Biochemist: The target is an AfaD family invasin from Pantoea: MNNTTAGARLRHFALTGLLLTVAGVAQASPVLQLTTTSGLQAGSVKDGTVLMRGRVSSDDPHGGFRLWCVAHAAGSSSARCVLTGQRHTGNTLRVRLSGEGWYPGPGPEGGMMTVNAERSVVFLIEADGDQDAAADTWAVALSAATTD

The starting nanobody, numbered sequentially along its chain, is: QVQLVESGGGLVQAGGSLRLACIASGRTSGLDASAWFRQAPGKEREFVAAIVWKVGITYYGESVKGRFTISRDNAKNTVYLQMNRLKPEDTAVYFCAAVKRRIVDPDDPDEYDFWGQGTQVTVSS

The two are predicted to dock like this:
Amino acid sequence: MNNTTAGARLRHFALTGLLLTVAGVAQASPVLQLTTTSGLQAGSVKDGTVLMRGRVSSDDPHGGFRLWCVAHAAGSSSARCVLTGQRHTGNTLRVRLSGEGWYPGPGPEGGMMTVNAERSVVFLIEADGDQDAAADTWAVALSAATTD
Amino acid sequence: QVQLVESGGGLVQAGGSLRLACIASGRTSGLDASAWFRQAPGKEREFVAAIVWKVGITYYGESVKGRFTISRDNAKNTVYLQMNRLKPEDTAVYFCAAVKRRIVDPDDPDEYDFWGQGTQVTVSS
Repeated sequence: MNNTTAGARLRHFALTGLLLTVAGVAQASPVLQLTTTSGLQAGSVKDGTVLMRGRVSSDDPHGGFRLWCVAHAAGSSSARCVLTGQRHTGNTLRVRLSGEGWYPGPGPEGGMMTVNAERSVVFLIEADGDQDAAADTWAVALSAATTD
Repeated sequence: QVQLVESGGGLVQAGGSLRLACIASGRTSGLDASAWFRQAPGKEREFVAAIVWKVGITYYGESVKGRFTISRDNAKNTVYLQMNRLKPEDTAVYFCAAVKRRIVDPDDPDEYDFWGQGTQVTVSS
């Protein structure tokens, strides 16, 4: 795979209760590292609540990065994920990719893009709108690529 | 607090070109993104193009991709829309829009806080 190789990374977080994670380590560039926000609780979740913080990194020359949700609603931007609960598949949670210096990815692939050419760039995963989140275990799967 | 004024509209034959300009004035510091939308009579407003001021990322509606180019001149607080290979279907009032927040959905008119009055573009057969 070339410098634009995307790696999917599965990350779990729990609302209410003990944080449980299953991390897949992608060997291709770029590398994703995700950290769940501590103290998250089920119930009323406000738009923009930070659920996870992430870092995308590559040692290869690049002009920036593009990130996207592996699973997203049909007709929706791939910068928005609709998660299903691991304990009860009727539970859903809407999240989005965000962060300072990140912008919607142009074109049909969507996602979000930065032109920050640093080796490592931080991003956020936030609640996408006001919603009621059930107590459950949630998984988010992301892909990333470098851009020129 | 921000005023947008469009110019450059007019009548042009199919296959021709026009260049629209949108000049921002007033409290323009912090403008993050600008866009062009268009509306033909009896139709919904359609996204045309958007640009992020600081980094120059551009977005295009499918119907204009490859024919229209959005650009900006930060020193003049001006955004341009170069329209090439115009078709009768491009006939519409073209509106400039802008916002100080980082855009999430560049094709959603509700993302934009400031709007111009529009300029008519008419493409004849």

Structural biologist: The structures and binding effects here are all computed rather than measured, and they could be mistaken.

Biochemist: The first step edits the binder's Tyr59 to His in CDR2, plus Arg102 to Pro and Ile103 to Leu in CDR3. Is predicted binding diminished?

Structural biologist: Yes, greatly. In the starting design, Tyr59 hydrogen-bonds to the backbone of target Pro104 and lies against that residue and Pro106. Arg102 bonds to the backbone of target Trp102 and touches target Tyr103, while Ile103 meets target Pro104. The variant has no reliable modelled pose, and the three edits can't be judged separately.

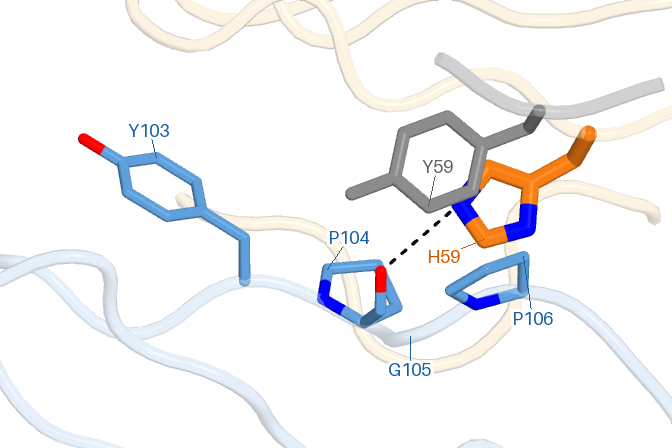
Tyr59 to His beside target Tyr103, Pro104, Gly105 and Pro106, with the old side chain gray, the new one orange and target residues blue. In every panel, a dashed line is a polar contact in that particular model; some don't hold up in repeat predictions, and the text doesn't count them.

Biochemist: I only have budget for predicted improvements. Does Ile57 to Asn, with Thr58 to Gln and Val104 to Ile, qualify?

Structural biologist: It doesn't; predicted binding drops steeply, with no convincing placement on the target. Ile57, in CDR2, sits against a hydrophobic patch of target Tyr103, Pro106, Met113 and Val115, whereas the binder's Thr58 and Val104 only graze the surface. Polar Asn on that patch is a plausible culprit, though it isn't isolated here.

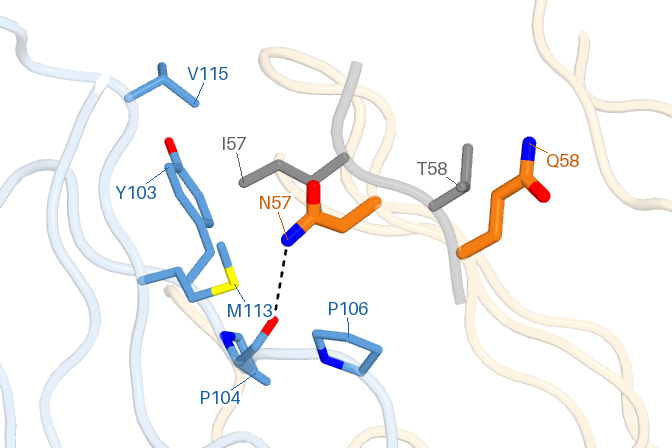
Ile57 to Asn and Thr58 to Gln near target Tyr103, Pro106, Met113 and Val115.

Biochemist: Tell me whether Ile57 to Ser alone leaves predicted binding better or worse than the best design so far.

Structural biologist: Much worse, and the complex can't be modelled with confidence. Ser is short and polar, so it presumably can't cover the hydrophobic patch as Ile does.

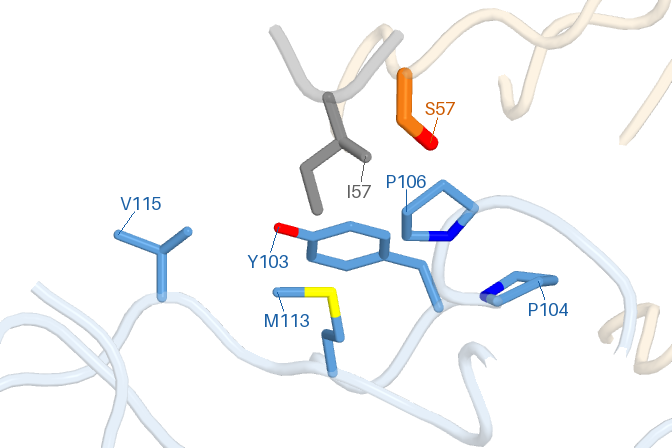
Ile57 to Ser among target Tyr103, Pro106, Met113 and Val115.

Biochemist: What's the predicted binding verdict on Tyr59 to Leu?

Structural biologist: Unfavorable: far weaker, with no dependable pose. Leu is hydrophobic, but it offers neither a flat ring for target Pro104 and Pro106 nor a side-chain hydrogen bond to the backbone. Either loss could matter.

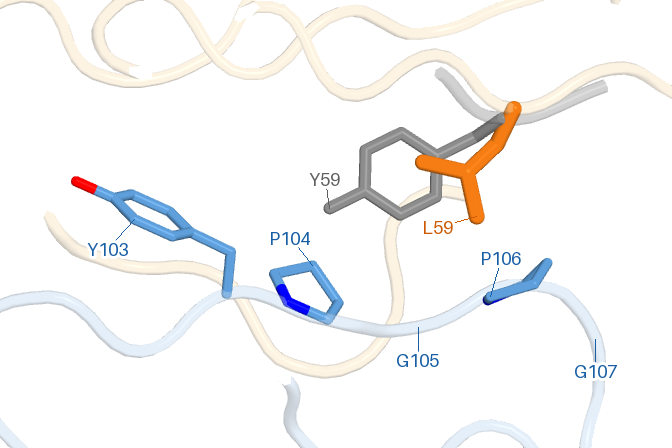
Tyr59 to Leu beside target Pro104, Gly105 and Pro106.

Biochemist: Is modelled binding diminished with Val52 to Met, Val55 to Ala and Tyr59 to Arg, all in CDR2?

Structural biologist: Yes, severely. Both valines rest on target Tyr103, and Val55 also reaches target Val115. The edits lengthen one, shorten the other and remove the ring at 59. No trustworthy arrangement emerges to show which hurts most.

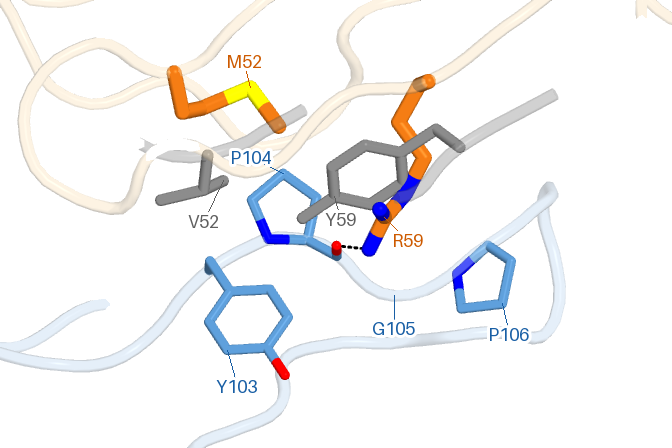
Tyr59 to Arg and Val52 to Met near target Tyr103, Pro104 and Pro106.

Biochemist: Does Val55 to Ile, with Ile57 to Tyr and Val104 to Tyr, qualify as a predicted improvement?

Structural biologist: It doesn't; predicted binding goes down. The binder's new Tyr104 lies against target Arg80, Arg96, Ser98 and Met112, hydrogen-bonding to Arg96 and Ser98. Salt bridges also appear, from binder Lys54 to target Glu100 and binder Glu111 to target Arg80. But Ile55 loses target Val115, Tyr57 loses target Pro106 and Met113, and binder Asp32 loses its hydrogen bond to target Tyr103. The gains apparently don't repay those losses.

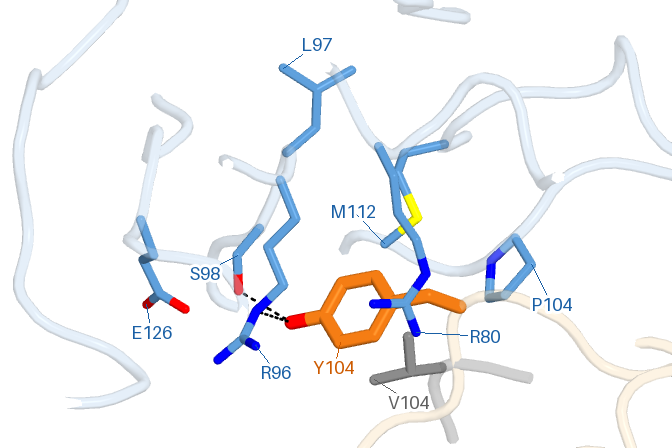
Val104 to Tyr among target Arg80, Arg96, Ser98 and Met112.

Biochemist: Take Lys100 to Arg, Val104 to Ile and Asp110 to Asn, all in CDR3. Better or worse in the prediction?

Structural biologist: Worse. Binder positions 100 and 110 make no lasting contact before or after. Ile104 now leans on target Arg80 and Arg96, and Arg102 bonds to the backbone of target Gly99, but Ile57 slips off target Val115 and Asp32 loses its bond to target Tyr103. The binder may be shifting toward CDR3's contacts at CDR2's expense. The starting sequence remains the best design so far.

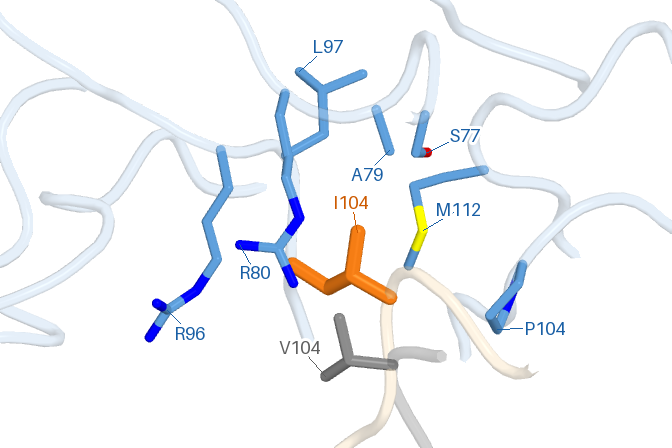
Val104 to Ile near target Arg80, Arg96 and Pro104.

Biochemist: What's the computed verdict on Ala33 to Phe in CDR1, with Val104 to Thr and Asp105 to Gly?

Structural biologist: Favorable: stronger predicted binding, so all three carry forward. Ala33 has no steady contact, whereas Phe33 sets its ring against target Tyr103. Thr104 only brushes target Arg80 and Pro104, as Val did. Gly105 gives up Asp's salt bridge to target Arg80, and Asp32's hydrogen bond goes too. The aromatic contact is an attractive explanation, but the credit belongs to the set.

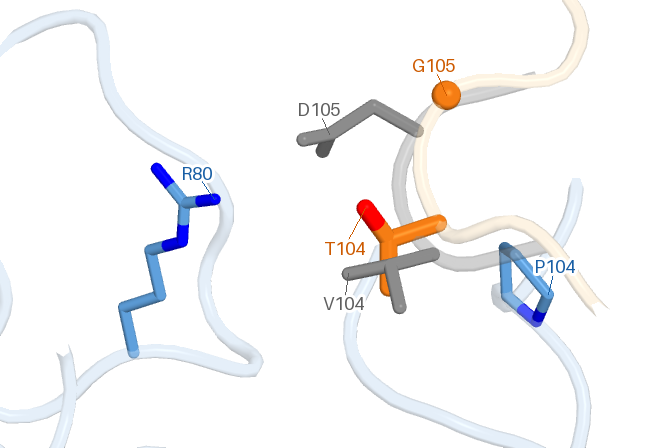
Val104 to Thr and Asp105 to Gly near target Arg80 and Pro104.

Biochemist: On that background, is predicted binding diminished by Lys54 to Tyr?

Structural biologist: Yes, sharply, and no credible pose remains. Lys54, in CDR2, only skims target Tyr103, so its contacts don't explain a loss this large.

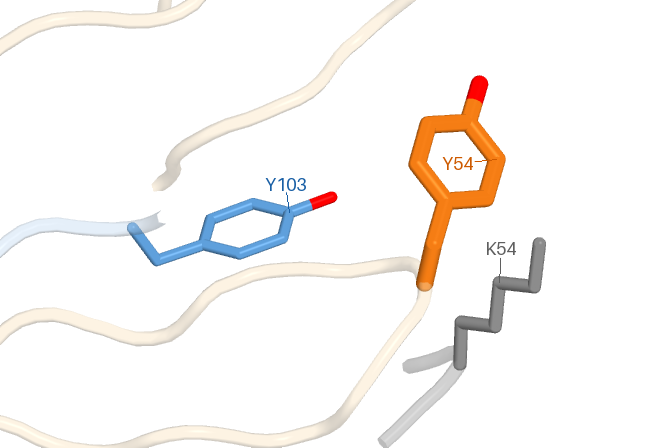
Lys54 to Tyr beside target Tyr103.

Biochemist: Would Val55 to Gly earn a place in my budget on predicted binding?

Structural biologist: It wouldn't; predicted binding falls a long way, and the binder's placement becomes uncertain. Gly removes the side chain that touches target Tyr103 and Val115, and it may also loosen the CDR2 loop.

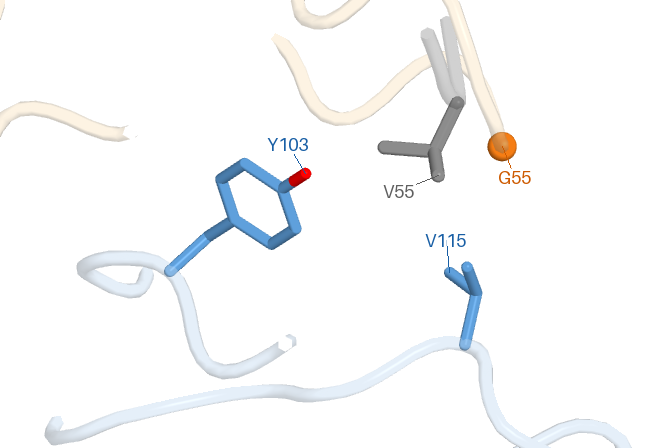
Val55 to Gly beside target Tyr103 and Val115.

Biochemist: Tell me whether the binder's Pro106 to Phe, in CDR3, is predicted to bind better or worse than the best design so far.

Structural biologist: Worse. Phe touches target Pro104 just as Pro does, so the extra bulk finds no new partner, and Ile57 loses contact with target Pro106. Proline's rigidity may help hold the loop in a useful shape.

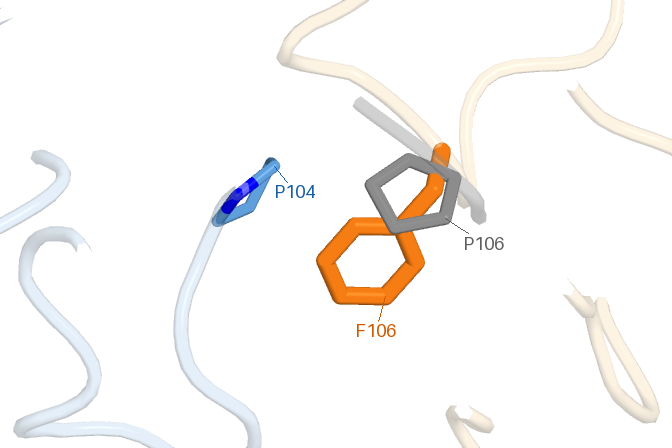
Binder Pro106 to Phe beside target Pro104.

Biochemist: What's the predicted verdict on Tyr59 to His by itself?

Structural biologist: Unfavorable: weaker. His keeps the backbone hydrogen bond and both target prolines, and adds target Gly105, while Thr104 settles against target Arg80. However, Phe33 moves from target Tyr103 to Pro104, and Ile57 loses target Pro106 and Val115. The shorter ring seems to preserve the local contacts while seating the rest of the binder less well.

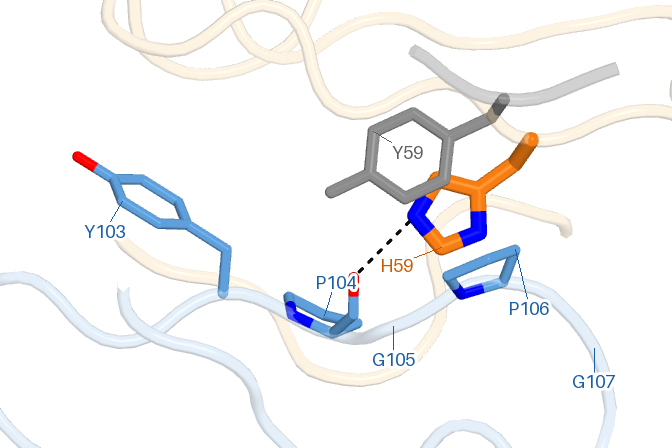
Tyr59 to His beside target Pro104, Gly105 and Pro106.

Biochemist: Is computed binding diminished when the binder takes Tyr59 to Lys, Thr104 to Leu and Pro106 to Val?

Structural biologist: Yes, drastically, with no reliable structure to inspect. All three original residues sit near target Pro104, Thr104 only loosely. Separate edits at binder positions 59 and 106 have already hurt, so either change could contribute.

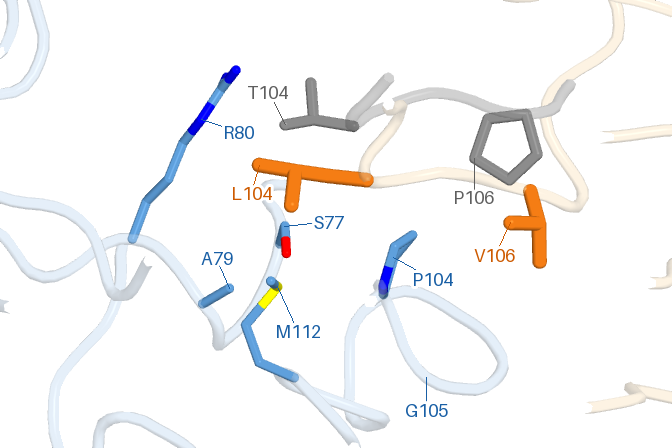
Binder Thr104 to Leu and Pro106 to Val near target Arg80 and Pro104.

Biochemist: Does Tyr59 to Asn, with Ile103 to Leu and Thr104 to Ile, qualify as a predicted gain?

Structural biologist: It doesn't; predicted binding plunges and the pose is unresolved. The two CDR3 residues make only glancing contact beforehand. Asn can hydrogen-bond but has no ring to lay against the target's prolines, which makes it my main suspect, although the edits come together.

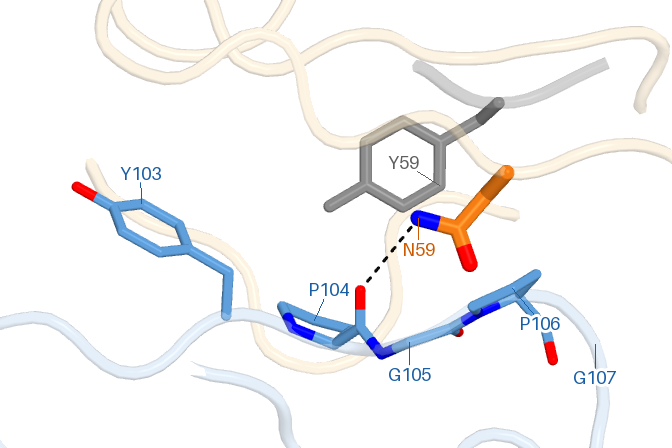
Tyr59 to Asn beside target Pro104, Gly105 and Pro106.

Biochemist: And Val55 to Tyr: better or worse for modelled binding?

Structural biologist: Much worse. Tyr55 still touches target Tyr103 and Val115. Asp32 regains its bond to target Tyr103 and Phe33 adds target Pro104, while Ile57 loses target Pro106. Those changes hardly account for so large a drop. Since Gly also fares badly, I infer that this position prefers something near valine's size.

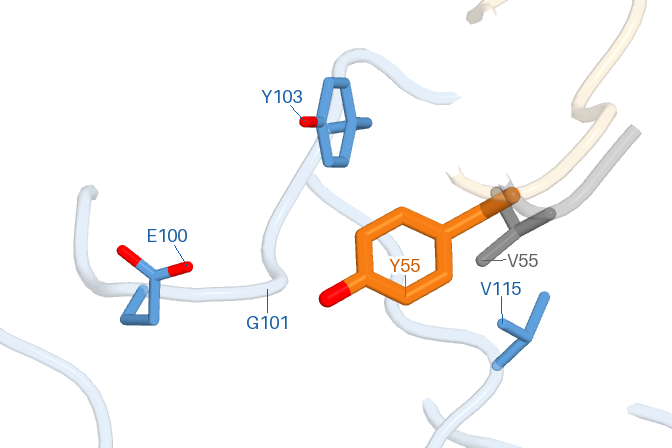
Val55 to Tyr near target Glu100, Tyr103 and Val115.

Biochemist: What's the predicted binding verdict on Phe33 to Val?

Structural biologist: Unfavorable: far weaker, without a convincing pose. This removes the ring resting on target Tyr103, which suggests Phe33 matters in this design. Size alone isn't the explanation, because the starting design docks with Ala here. Val's branched shape may fit poorly, or the accompanying CDR3 edits may make the ring more necessary.

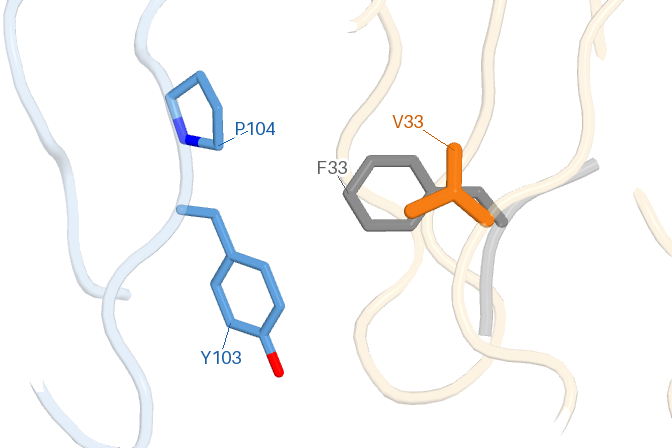
Phe33 to Val near target Tyr103 and Pro104.

Biochemist: Is predicted binding diminished in the Asp32 to Asn variant?

Structural biologist: No, it is enhanced, and this becomes the best design so far. Either residue at this CDR1 position only grazes target Tyr103, so the visible changes lie elsewhere. Phe33 adds target Pro104, and Arg102 meets target Gly99 and forms a salt bridge with target Glu126, although Ile57 loses target Val115. Removing a negative charge may ease the approach to the target's glutamates or free Arg102 to pair with one.

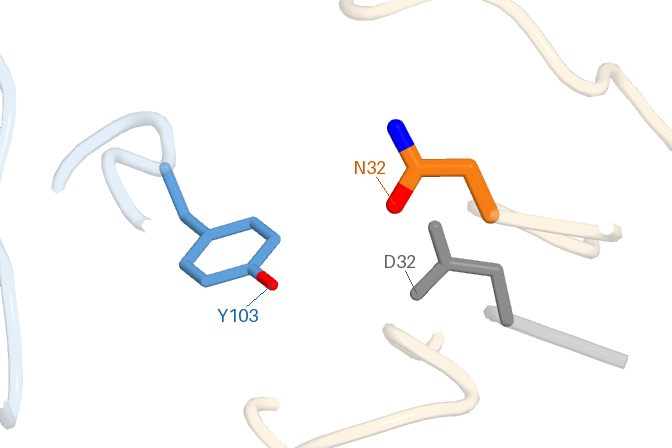
Asp32 to Asn beside target Tyr103.

Biochemist: With Asn32 in place, does Ile57 to Phe qualify for my budget on the predictions?

Structural biologist: It qualifies; predicted binding goes up, and the edit is kept. Phe holds Ile's contacts with target Tyr103, Pro106 and Met113 and recovers Val115. A broad nonpolar ring seems to span the whole patch. Tyr covered less of it earlier, but with other edits and on another background, so its hydroxyl can't be singled out.

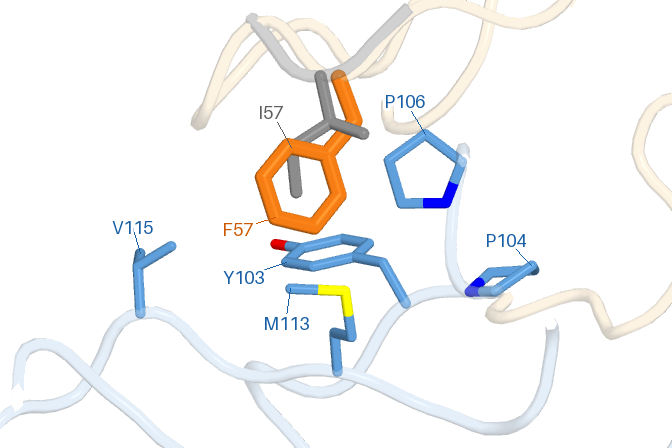
Ile57 to Phe among target Tyr103, Pro106, Met113 and Val115.

Biochemist: Which design comes out best overall?

Structural biologist: The one carrying Asp32 to Asn, Ala33 to Phe, Ile57 to Phe, Val104 to Thr and Asp105 to Gly. It is predicted to bind far better than the start, with a confidently modelled interface.

Its sequence is: QVQLVESGGGLVQAGGSLRLACIASGRTSGLNFSAWFRQAPGKEREFVAAIVWKVGFTYYGESVKGRFTISRDNAKNTVYLQMNRLKPEDTAVYFCAAVKRRITGPDDPDEYDFWGQGTQVTVSS

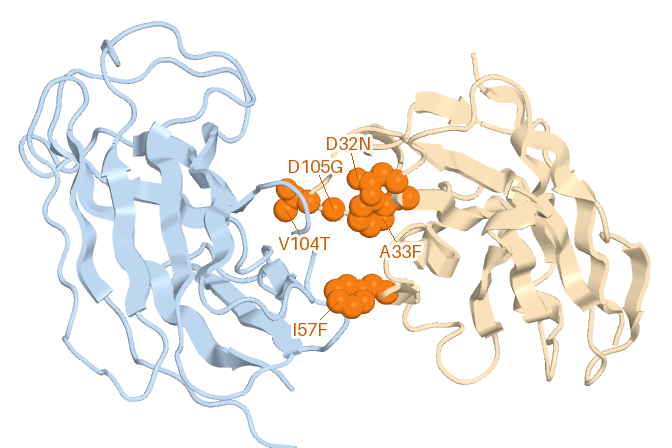
The whole final complex, with the target pale blue, the binder pale orange and side chains that differ from the start as orange spheres.

Biochemist: So what does this target want from a binder?

Structural biologist: The predictions favor a close, largely hydrophobic fit around the target's Tyr103, Pro104 and Pro106, extending to Met113 and Val115. On the binder, that means Phe33 against Tyr103 and Pro104, compact valines at 52 and 55 against Tyr103, and Phe57 across the patch. Tyr59 supplies both a ring for the prolines and a backbone hydrogen bond, and no replacement tried matches it.

Around that core, they favor neutral Asn at binder position 32 and keeping Lys54 and the binder's Pro106. In the final model, Arg102 hydrogen-bonds to target Ser98 and pairs with target Glu100 and Glu126, while Thr104 rests on target Arg80.

They argue against small polar residues at binder position 57, Gly or Tyr at 55, Val at 33 and losing Tyr59. They also discourage chasing extra CDR3 contacts or salt bridges when CDR2 loses part of its hold on the hydrophobic patch in exchange.